# Fitting a minibinder to the hydrophobic patch of azurin

A histidine lies among methionines and phenylalanines on the surface of azurin from Methylobacillus flagellatus, a polar ring in an otherwise oily patch. This patch is the target of a 64-residue minibinder that meets it with two helices.

The target sequence is: ASNCEVNVSAGDSMAFNTRSIDIPKSCKEFTVNFAHTGTASKAGMGHNWVLARSADVNDLAKAGVEAGIDKNFIPPNDPRVLAYTPLVGGGEKTSVTFKPSILKDGESYSFYCSFAFHSFMMRGTVKLVD

The binder starts as: MPTFKSEEERFKWLADTYSRVAVRLDARLEASTSPRERERLLRRLGRAVMLGHNLYLNYVREAQ

Structure prediction before any mutation:
């Protein structure tokens, strides 16, 4: 894989395989490949990868519960959601590609899972690096 | 625990309660440098999150 792409996974233990992602500033596009490594269903233990400013995560997660599973627990058309993958269940894979230029130096960014309550444990940092 | 008039009211109260517990535990984790304390806080956070997770699943199953 190139340095403009990363593999992230989470399984039935409700944990991402990493707590931080560095994105080189040289990347014009960055891809997150996300895999659910467990066996539980999307409805029972679904996971996704959502990018937002760190300060927005708790409010976005709350709005996501209200949006429901049919919307991937993502509030529709919310500009605070910077990038996201669909929700996936065990054995499934997905991906998202976005432009790192949407991120600003000196600001704090996080990735999290939007499934109800998961973001309190399923969260990590995203940073632009040289 | 209060008496609730509906499953929706119960869900909202408990969800808010578990969320506040999780926020408080996360804040304590950010402030802690003790490995043993951090381990205890992480177990409590995991339990609070799982309680919220199961609360949600039960609520959607019963909400028709």
């Amino acid at each position: 894989a190139s340095n403009c792409e990363v593999n992230v996974s989470a399984g039935d233990s409700m944990a991402f395989n990493t707590r931080s992602i560095d994105i080189p500033k040289s990347c014009k596009e960055f891809t997150v490949n996300f895999a659910h490594t467990g066996t539980a269903s999307k409805a029972g233990m679904g996971h996704n990868w959502v990018l937002a400013r760190s300060a927005d995560v708790n409010d976005l997660a709350k709005a996501g519960v209200e949006a429901g599973i049919d919307k991937n627990f993502i509030p529709p058309n919310d500009p605070r959601v910077l990038a996201y993958t669909p929700l996936v269940g065990g054995g499934e894979k997905t991906s998202v590609t976005f432009k790192p230029s949407i991120l600003k130096d000196g600001e704090s960014y996080s990735f999290y899972c939007s499934f109800a309550f998961h973001s309190f444990m399923m969260r990590g940092t995203v940073k632009l690096v040289d | 625990m209060p008496t609730f008039k509906s499953e929706e009211e119960r869900f909202k109260w408990l969800a808010d309660t578990y969320s506040r517990v999780a926020v408080r535990l996360d804040a304590r984790l950010e402030a802690s440098t003790s490995p043993r304390e951090r381990e205890r806080l992480l177990r409590r956070l995991g339990r609070a999150v799982m309680l919220g997770h199961n609360l949600y699943l039960n609520y959607v199953r019963e909400a028709q």

All structures here are computed, as is every verdict on whether a substitution strengthens, weakens or maintains binding. Each round alters the best design so far and is compared with it, and only improvements are carried forward.

## Round 1: Y56M

What happens when methionine replaces Y56 on the binder's second helix? The result is a large predicted loss. The tyrosine rests against the target's V65, F73, F115 and A116, whereas the methionine variant cannot be placed on azurin with confidence. A broad, rigid ring probably suits this partly aromatic surface better than a flexible chain.

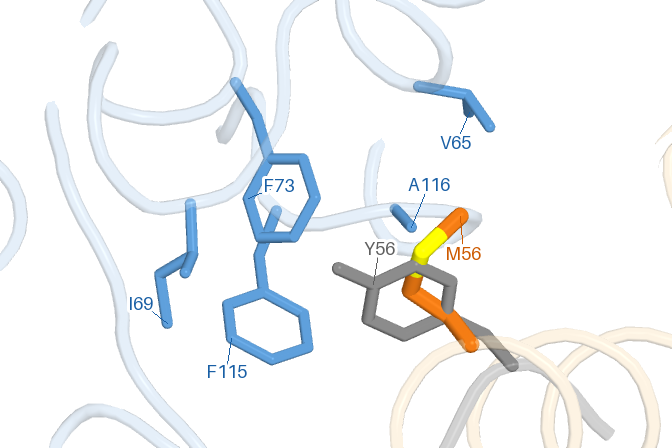
Y56M beside target V65, F73, F115 and A116, with the old side chain gray, the new one orange and target residues blue. Each close-up shows one of several predicted models, with close polar atoms joined by dashes; only those that persist from model to model count as bonds in the text.

## Round 2: G46A

Does adding a methyl group through G46A make a difference? It is predicted to be slightly advantageous, and the substitution is kept. Glycine only grazes the target's M121, while alanine settles against it. The added contact may explain the gain, as may alanine's greater preference for a helix.

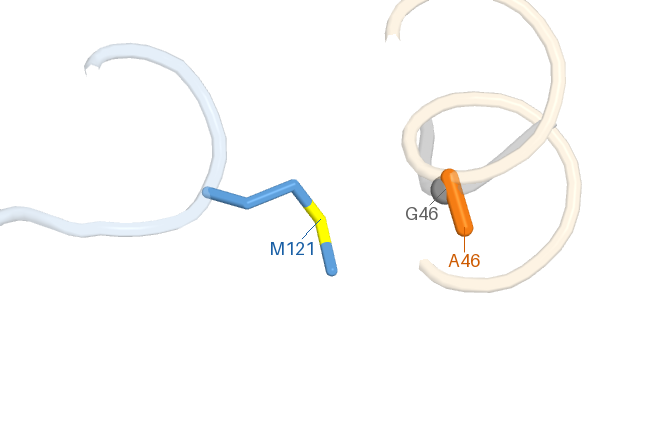
G46A next to the target's M121.

## Round 3: G52V and L57Q

How does the second helix respond to G52V together with L57Q? The pair is predicted to be severely damaging. Beforehand, binder G52 brushes target F117 and binder L57 lies against target G44; afterward, no reliable arrangement emerges. Valine could crowd the interface and glutamine could spoil a nonpolar contact, but this round cannot separate their effects.

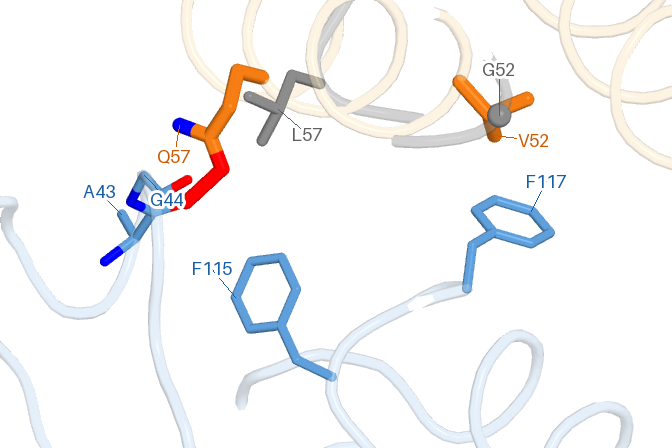
G52V and L57Q with target A43, G44, F115 and F117.

## Round 4: A22S and M50F

What if A22S on the first helix accompanies M50F on the second? A predicted loss follows. Serine keeps alanine's contact with target F120, and phenylalanine keeps methionine's contact with target M14 while also reaching M121. However, binder H53 no longer nestles against target H118. That disturbance may outweigh the added contact, though either substitution could be responsible.

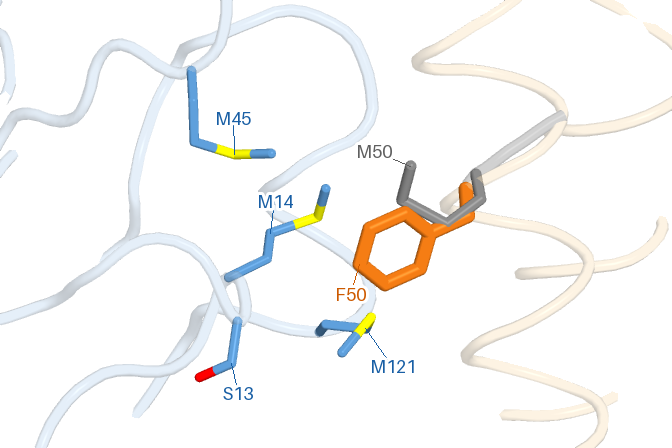
M50F near target M14, M45 and M121.

## Round 5: L45M and V49S

How do L45M and V49S fare together on the second helix? They are predicted to be damaging. Leucine sits against target F120 and M121, which methionine hardly reaches. Valine covers target M14, F120 and M121; serine stays against F120 and forms hydrogen bonds to the target backbone at F117 and M121.

Elsewhere, binder K12 gains a salt bridge to target E66, and binder V23 leaves target F120. New polar bonds may fail to repay lost nonpolar contact, since polar groups must shed water to make them.

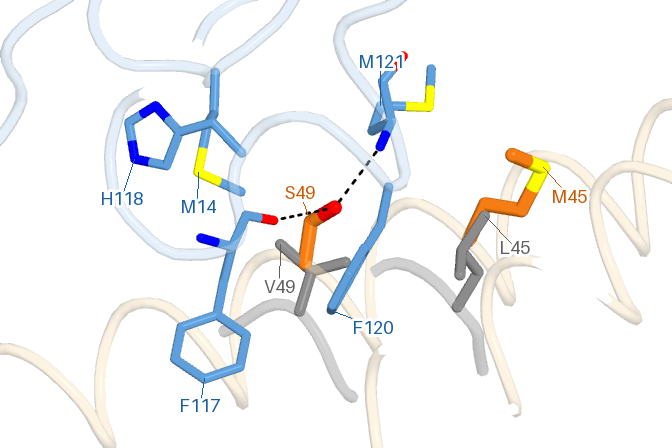
L45M and V49S among target M14, F117, F120 and M121.

## Round 6: S19E

What does a negative charge on the first helix, S19E, do? It is predicted to be tolerated, with no clear change, so serine stays. Serine touches target F120, while glutamate instead forms a salt bridge with target K62, as does binder D16. Exposed charges are already well served by water, which may be why pairing them adds so little.

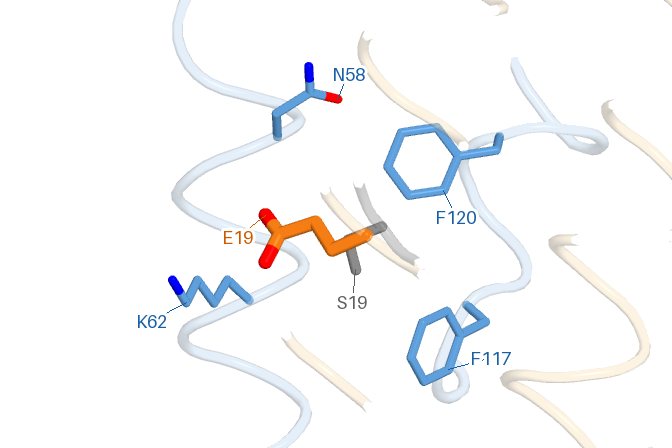
S19E with target N58, K62, F117 and F120.

## Round 7: H53F

Can one ring stand in for another, as in H53F? Here the predicted loss is large. The binder's histidine fits among target M14, M45, F115 and H118, hydrogen bonding to H118 and to the backbone of target G44. With phenylalanine, the binder has no dependable placement. The larger ring cannot make those bonds, suggesting that this spot needs more than an aromatic surface.

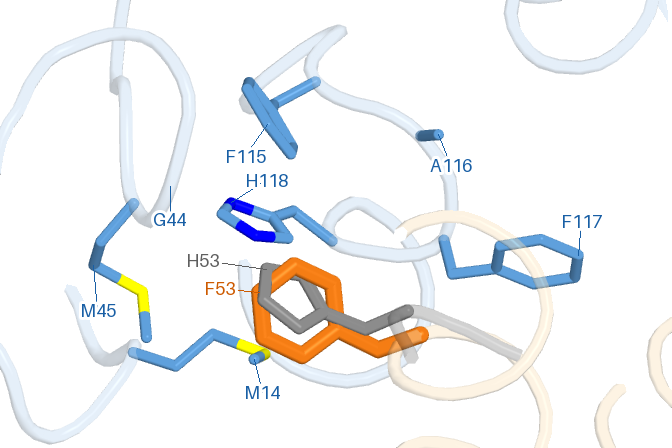
H53F amid target M14, G44, M45, F115 and H118.

## Round 8: S19L

Suppose position 19 takes a nonpolar side chain, through S19L? This is predicted to be highly damaging. Serine contacts target F120, but the leucine variant yields no trustworthy complex, so there are no new contacts to explain the result. Since glutamate is tolerated, size alone seems an unlikely cause; a position near target K62 may prefer polarity.

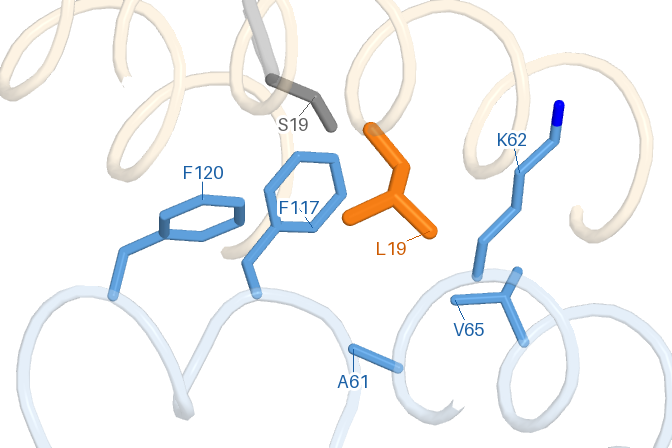
S19L near target K62, V65, F117 and F120.

## Round 9: G52W

What comes of exchanging the smallest residue for the largest, G52W? A large predicted loss comes of it. Glycine makes only glancing contact with target F117, and with tryptophan the binder's position becomes uncertain. The space above this glycine may be room that the target's ring needs.

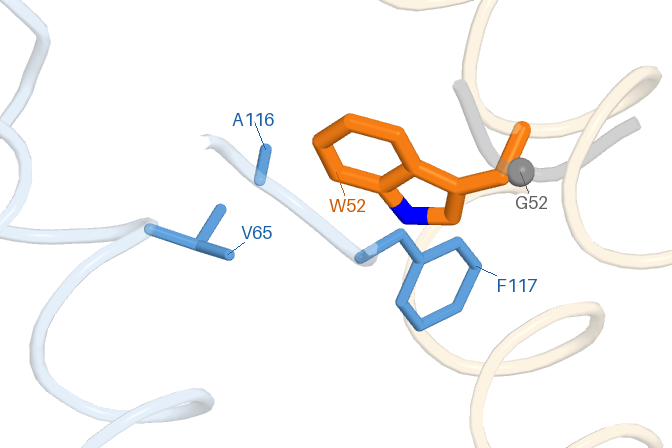
G52W beside target V65, A116 and F117.

## Round 10: G52V

And how does G52V behave alone? It is predicted to be damaging, though less so than tryptophan. Valine presses against target F117, which glycine only skims, and binder F11 and Y56 also meet that ring. Crowding, or valine's modest helix preference, may offset these added contacts. The deeper loss in round 3 suggests that L57Q does further harm there.

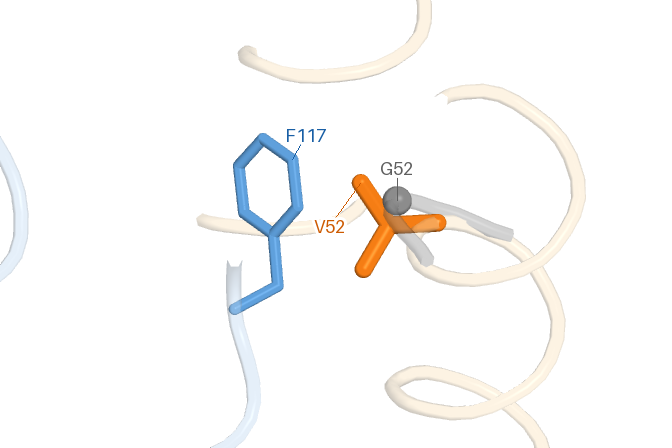
G52V next to the target's F117.

## Round 11: V49A and H53S

What if two neighbors on the second helix shrink together, through V49A and H53S? The combination brings a large predicted loss. Valine contacts target M14, F120 and M121, and histidine bonds to target G44 and H118; without them, no convincing complex forms. Round 7 casts suspicion on losing the histidine, but this pair alone cannot assign blame.

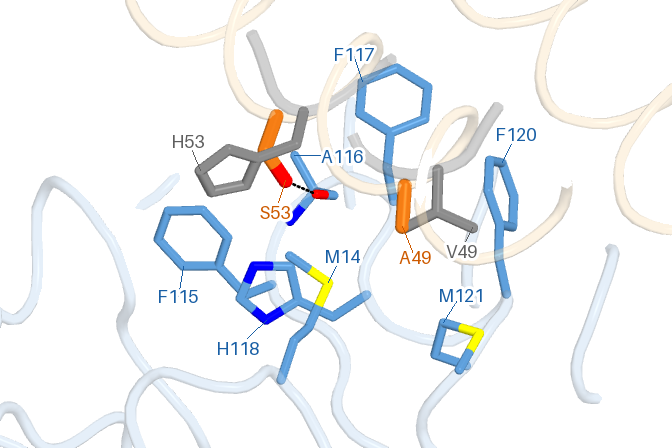
V49A and H53S with target M14, F115, H118, F120 and M121.

## Round 12: V49A

What does V49A do by itself? It is predicted to be strongly advantageous and joins G46A in the best design so far. Where valine bears on target M14, F120 and M121, alanine only brushes them, along with F117 and H118. Meanwhile binder F11, Y18 and L42 gain contacts with target F117, F120 and M121 respectively, although binder V23 leaves F120.

A smaller side chain may let the surrounding surfaces settle together, though size cannot be everything, given the loss with serine and L45M in round 5. This result also points to H53S as the harmful part of round 11.

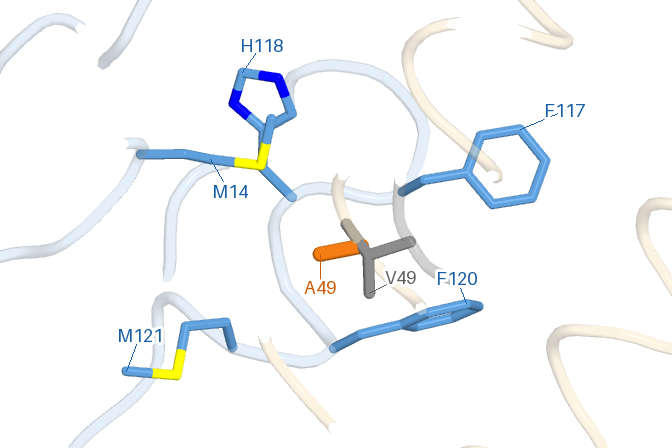
V49A among target M14, F117, H118, F120 and M121.

## Round 13: L51A

Does trimming another second-helix residue, through L51A, matter? Predicted binding is essentially unchanged, and leucine stays. Neither side chain has a lasting contact with azurin, which probably explains the tolerance. Small shifts elsewhere, such as binder Y56 leaving target V65 and binder M50 meeting target M45, have no evident net effect.

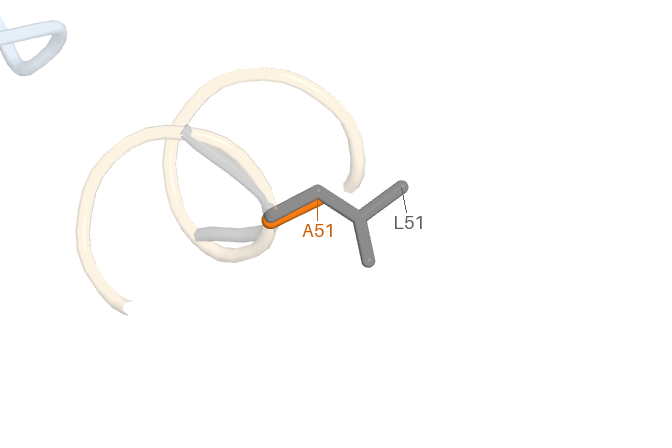
L51A, with no target residue near enough to be drawn.

## Round 14: S19E and V23L

How does the first helix take S19E combined with V23L? The outcome is a predicted loss. Glutamate keeps serine's contact with target F120 and pairs with K62. Leucine lies against target N58 and F120, where valine only grazes N58. However, binder F11 loses target V65 and F117, and binder Y18 loses target F120, so local gains may come at the expense of the rest of the helix.

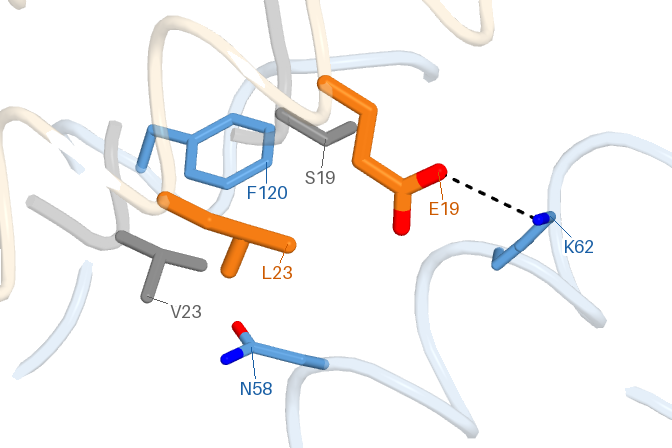
S19E and V23L beside target N58, K62 and F120.

## Round 15: S19E

What about S19E alone, now that the binder carries A49? Again it is predicted to be tolerated, without being adopted. Glutamate retains the contact with target F120 and adds the salt bridge to K62, while binder F11 leaves target V65. By comparison, V23L is the likely source of the previous round's loss.

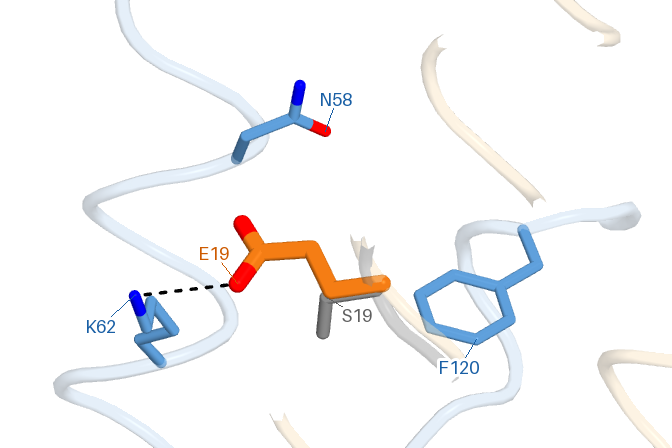
S19E with target N58, K62 and F120.

## Round 16: H53V

What follows when H53V puts a compact nonpolar residue in the histidine's place? The substitution is predicted to be damaging. The hydrogen bonds to target G44 and H118 disappear, as do the contacts with target M45 and F115, and valine merely skims its surroundings. Binder Y56 also loses target V65 and F115. Histidine seems to combine shape and hydrogen bonding in a way that phenylalanine, serine and valine cannot.

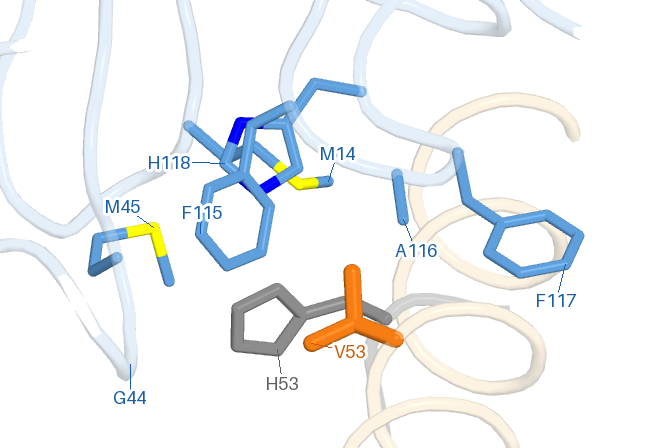
H53V amid target M14, G44, M45, F115 and H118.

## Round 17: S19E and L51A

Do S19E and L51A behave differently as a pair? They are predicted to be tolerated, with no real change, and neither is kept. Glutamate touches target F120, as serine does, and bridges to K62, while binder position 51 remains out of steady contact. Around them, binder Y18 gains target F117 and binder L45 loses target F120, among shifts that appear to balance.

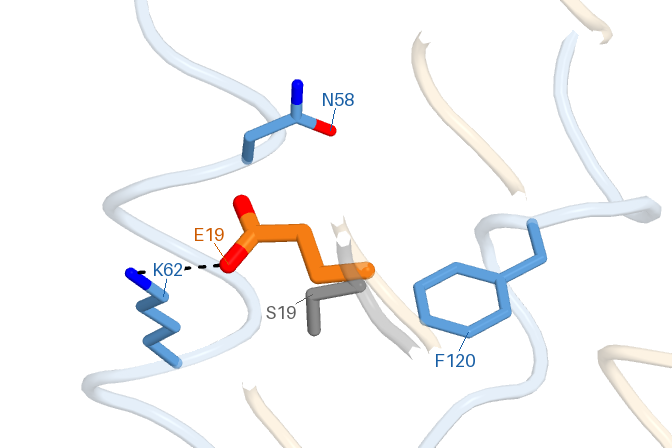
S19E near target N58, K62 and F120.

## Round 18: S19E and L55H

And if S19E is paired with L55H on the second helix? There is a slight predicted gain, and both enter the best design so far. Position 19 trades target F120 for F117 and a salt bridge with K62. Leucine at 55 lightly touches target F117, whereas histidine has no steady partner.

Binder V23, L45 and M50 gain target F120, M121 and M45 respectively, while binder F11 and Y18 lose contacts. Since S19E alone is neutral, L55H or the combination probably tips the balance, though the contacts do not show how.

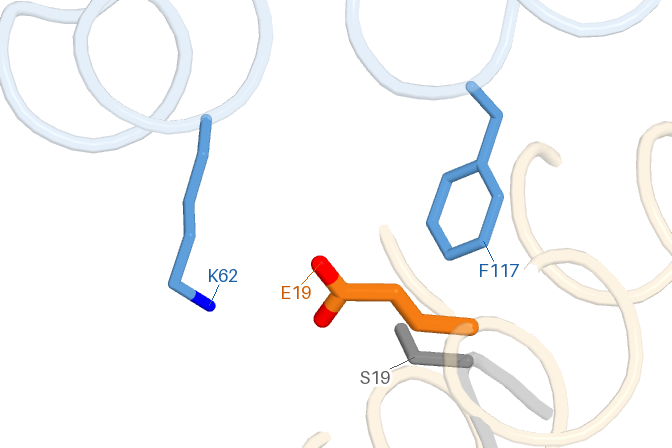
S19E with target K62 and F117, the old binder overlaid on the new pose.

## Round 19: L45M and A49S

What do L45M and A49S do in this setting? The pair is predicted to be tolerated, with no gain to carry forward. Methionine preserves leucine's contacts with target F120 and M121, and serine preserves alanine's with target M14. Binder D26 adds a hydrogen bond to target N58. The same methionine and serine give a loss in round 5, so their effect seems to depend on the rest of the binder.

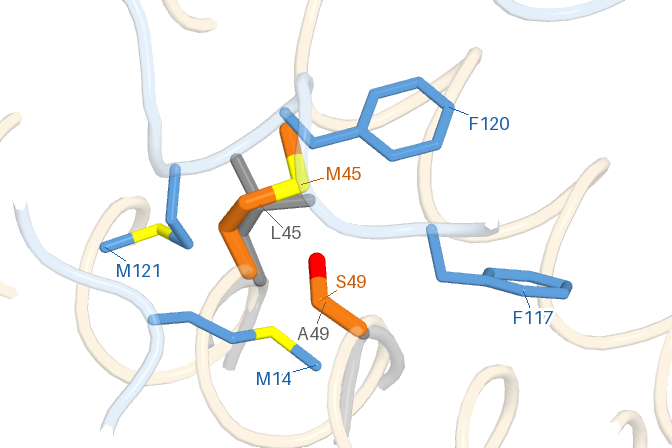
L45M and A49S among target M14, F117, F120 and M121.

## What azurin wants from a binder

The best design overall comes from round 18 and carries S19E, G46A, V49A and L55H. It shows a large predicted gain over the start, and its interface is modelled with confidence.

Its sequence is: MPTFKSEEERFKWLADTYERVAVRLDARLEASTSPRERERLLRRLARAAMLGHNHYLNYVREAQ

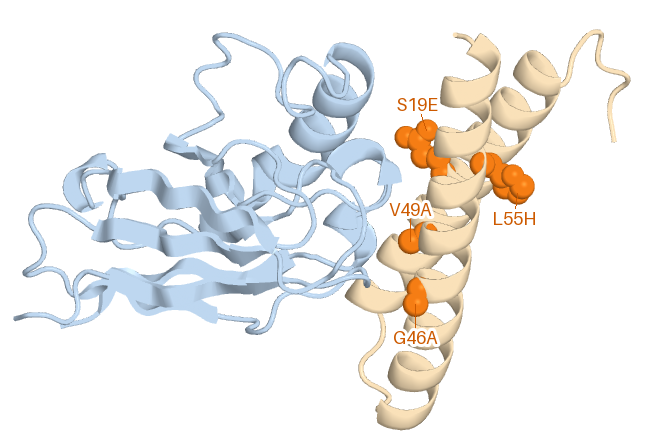
The final complex, with the target pale blue, the binder pale orange and side chains that differ from the start as orange spheres.

The predictions favor a histidine at binder position 53, lying among target M14, M45 and F115 and hydrogen bonded to target H118 and the G44 backbone. Beside it, they favor tyrosine over methionine at 56, against target F73, A116 and F117, and probably a nonpolar leucine at 57, against target G44 and F115.

Along the same helix, they favor small residues facing the target's bulky ones: glycine at 52 near target F117, alanine at 46 against target M121 and, above all, alanine at 49 by target M14. Binder L45 and M50 extend the nonpolar cover over the target's methionines. On the first helix, A15, A22 and V23 meet target F117 and F120, while position 19 suits serine or glutamate, whose salt bridge to target K62 brings no clear gain alone.

The predictions disfavor replacing binder H53, adding bulk at 52, and placing leucine at 19 or, probably, at 23. Added contacts often accompany a predicted loss on this patch, so each substitution is best judged by how the whole interface settles around it.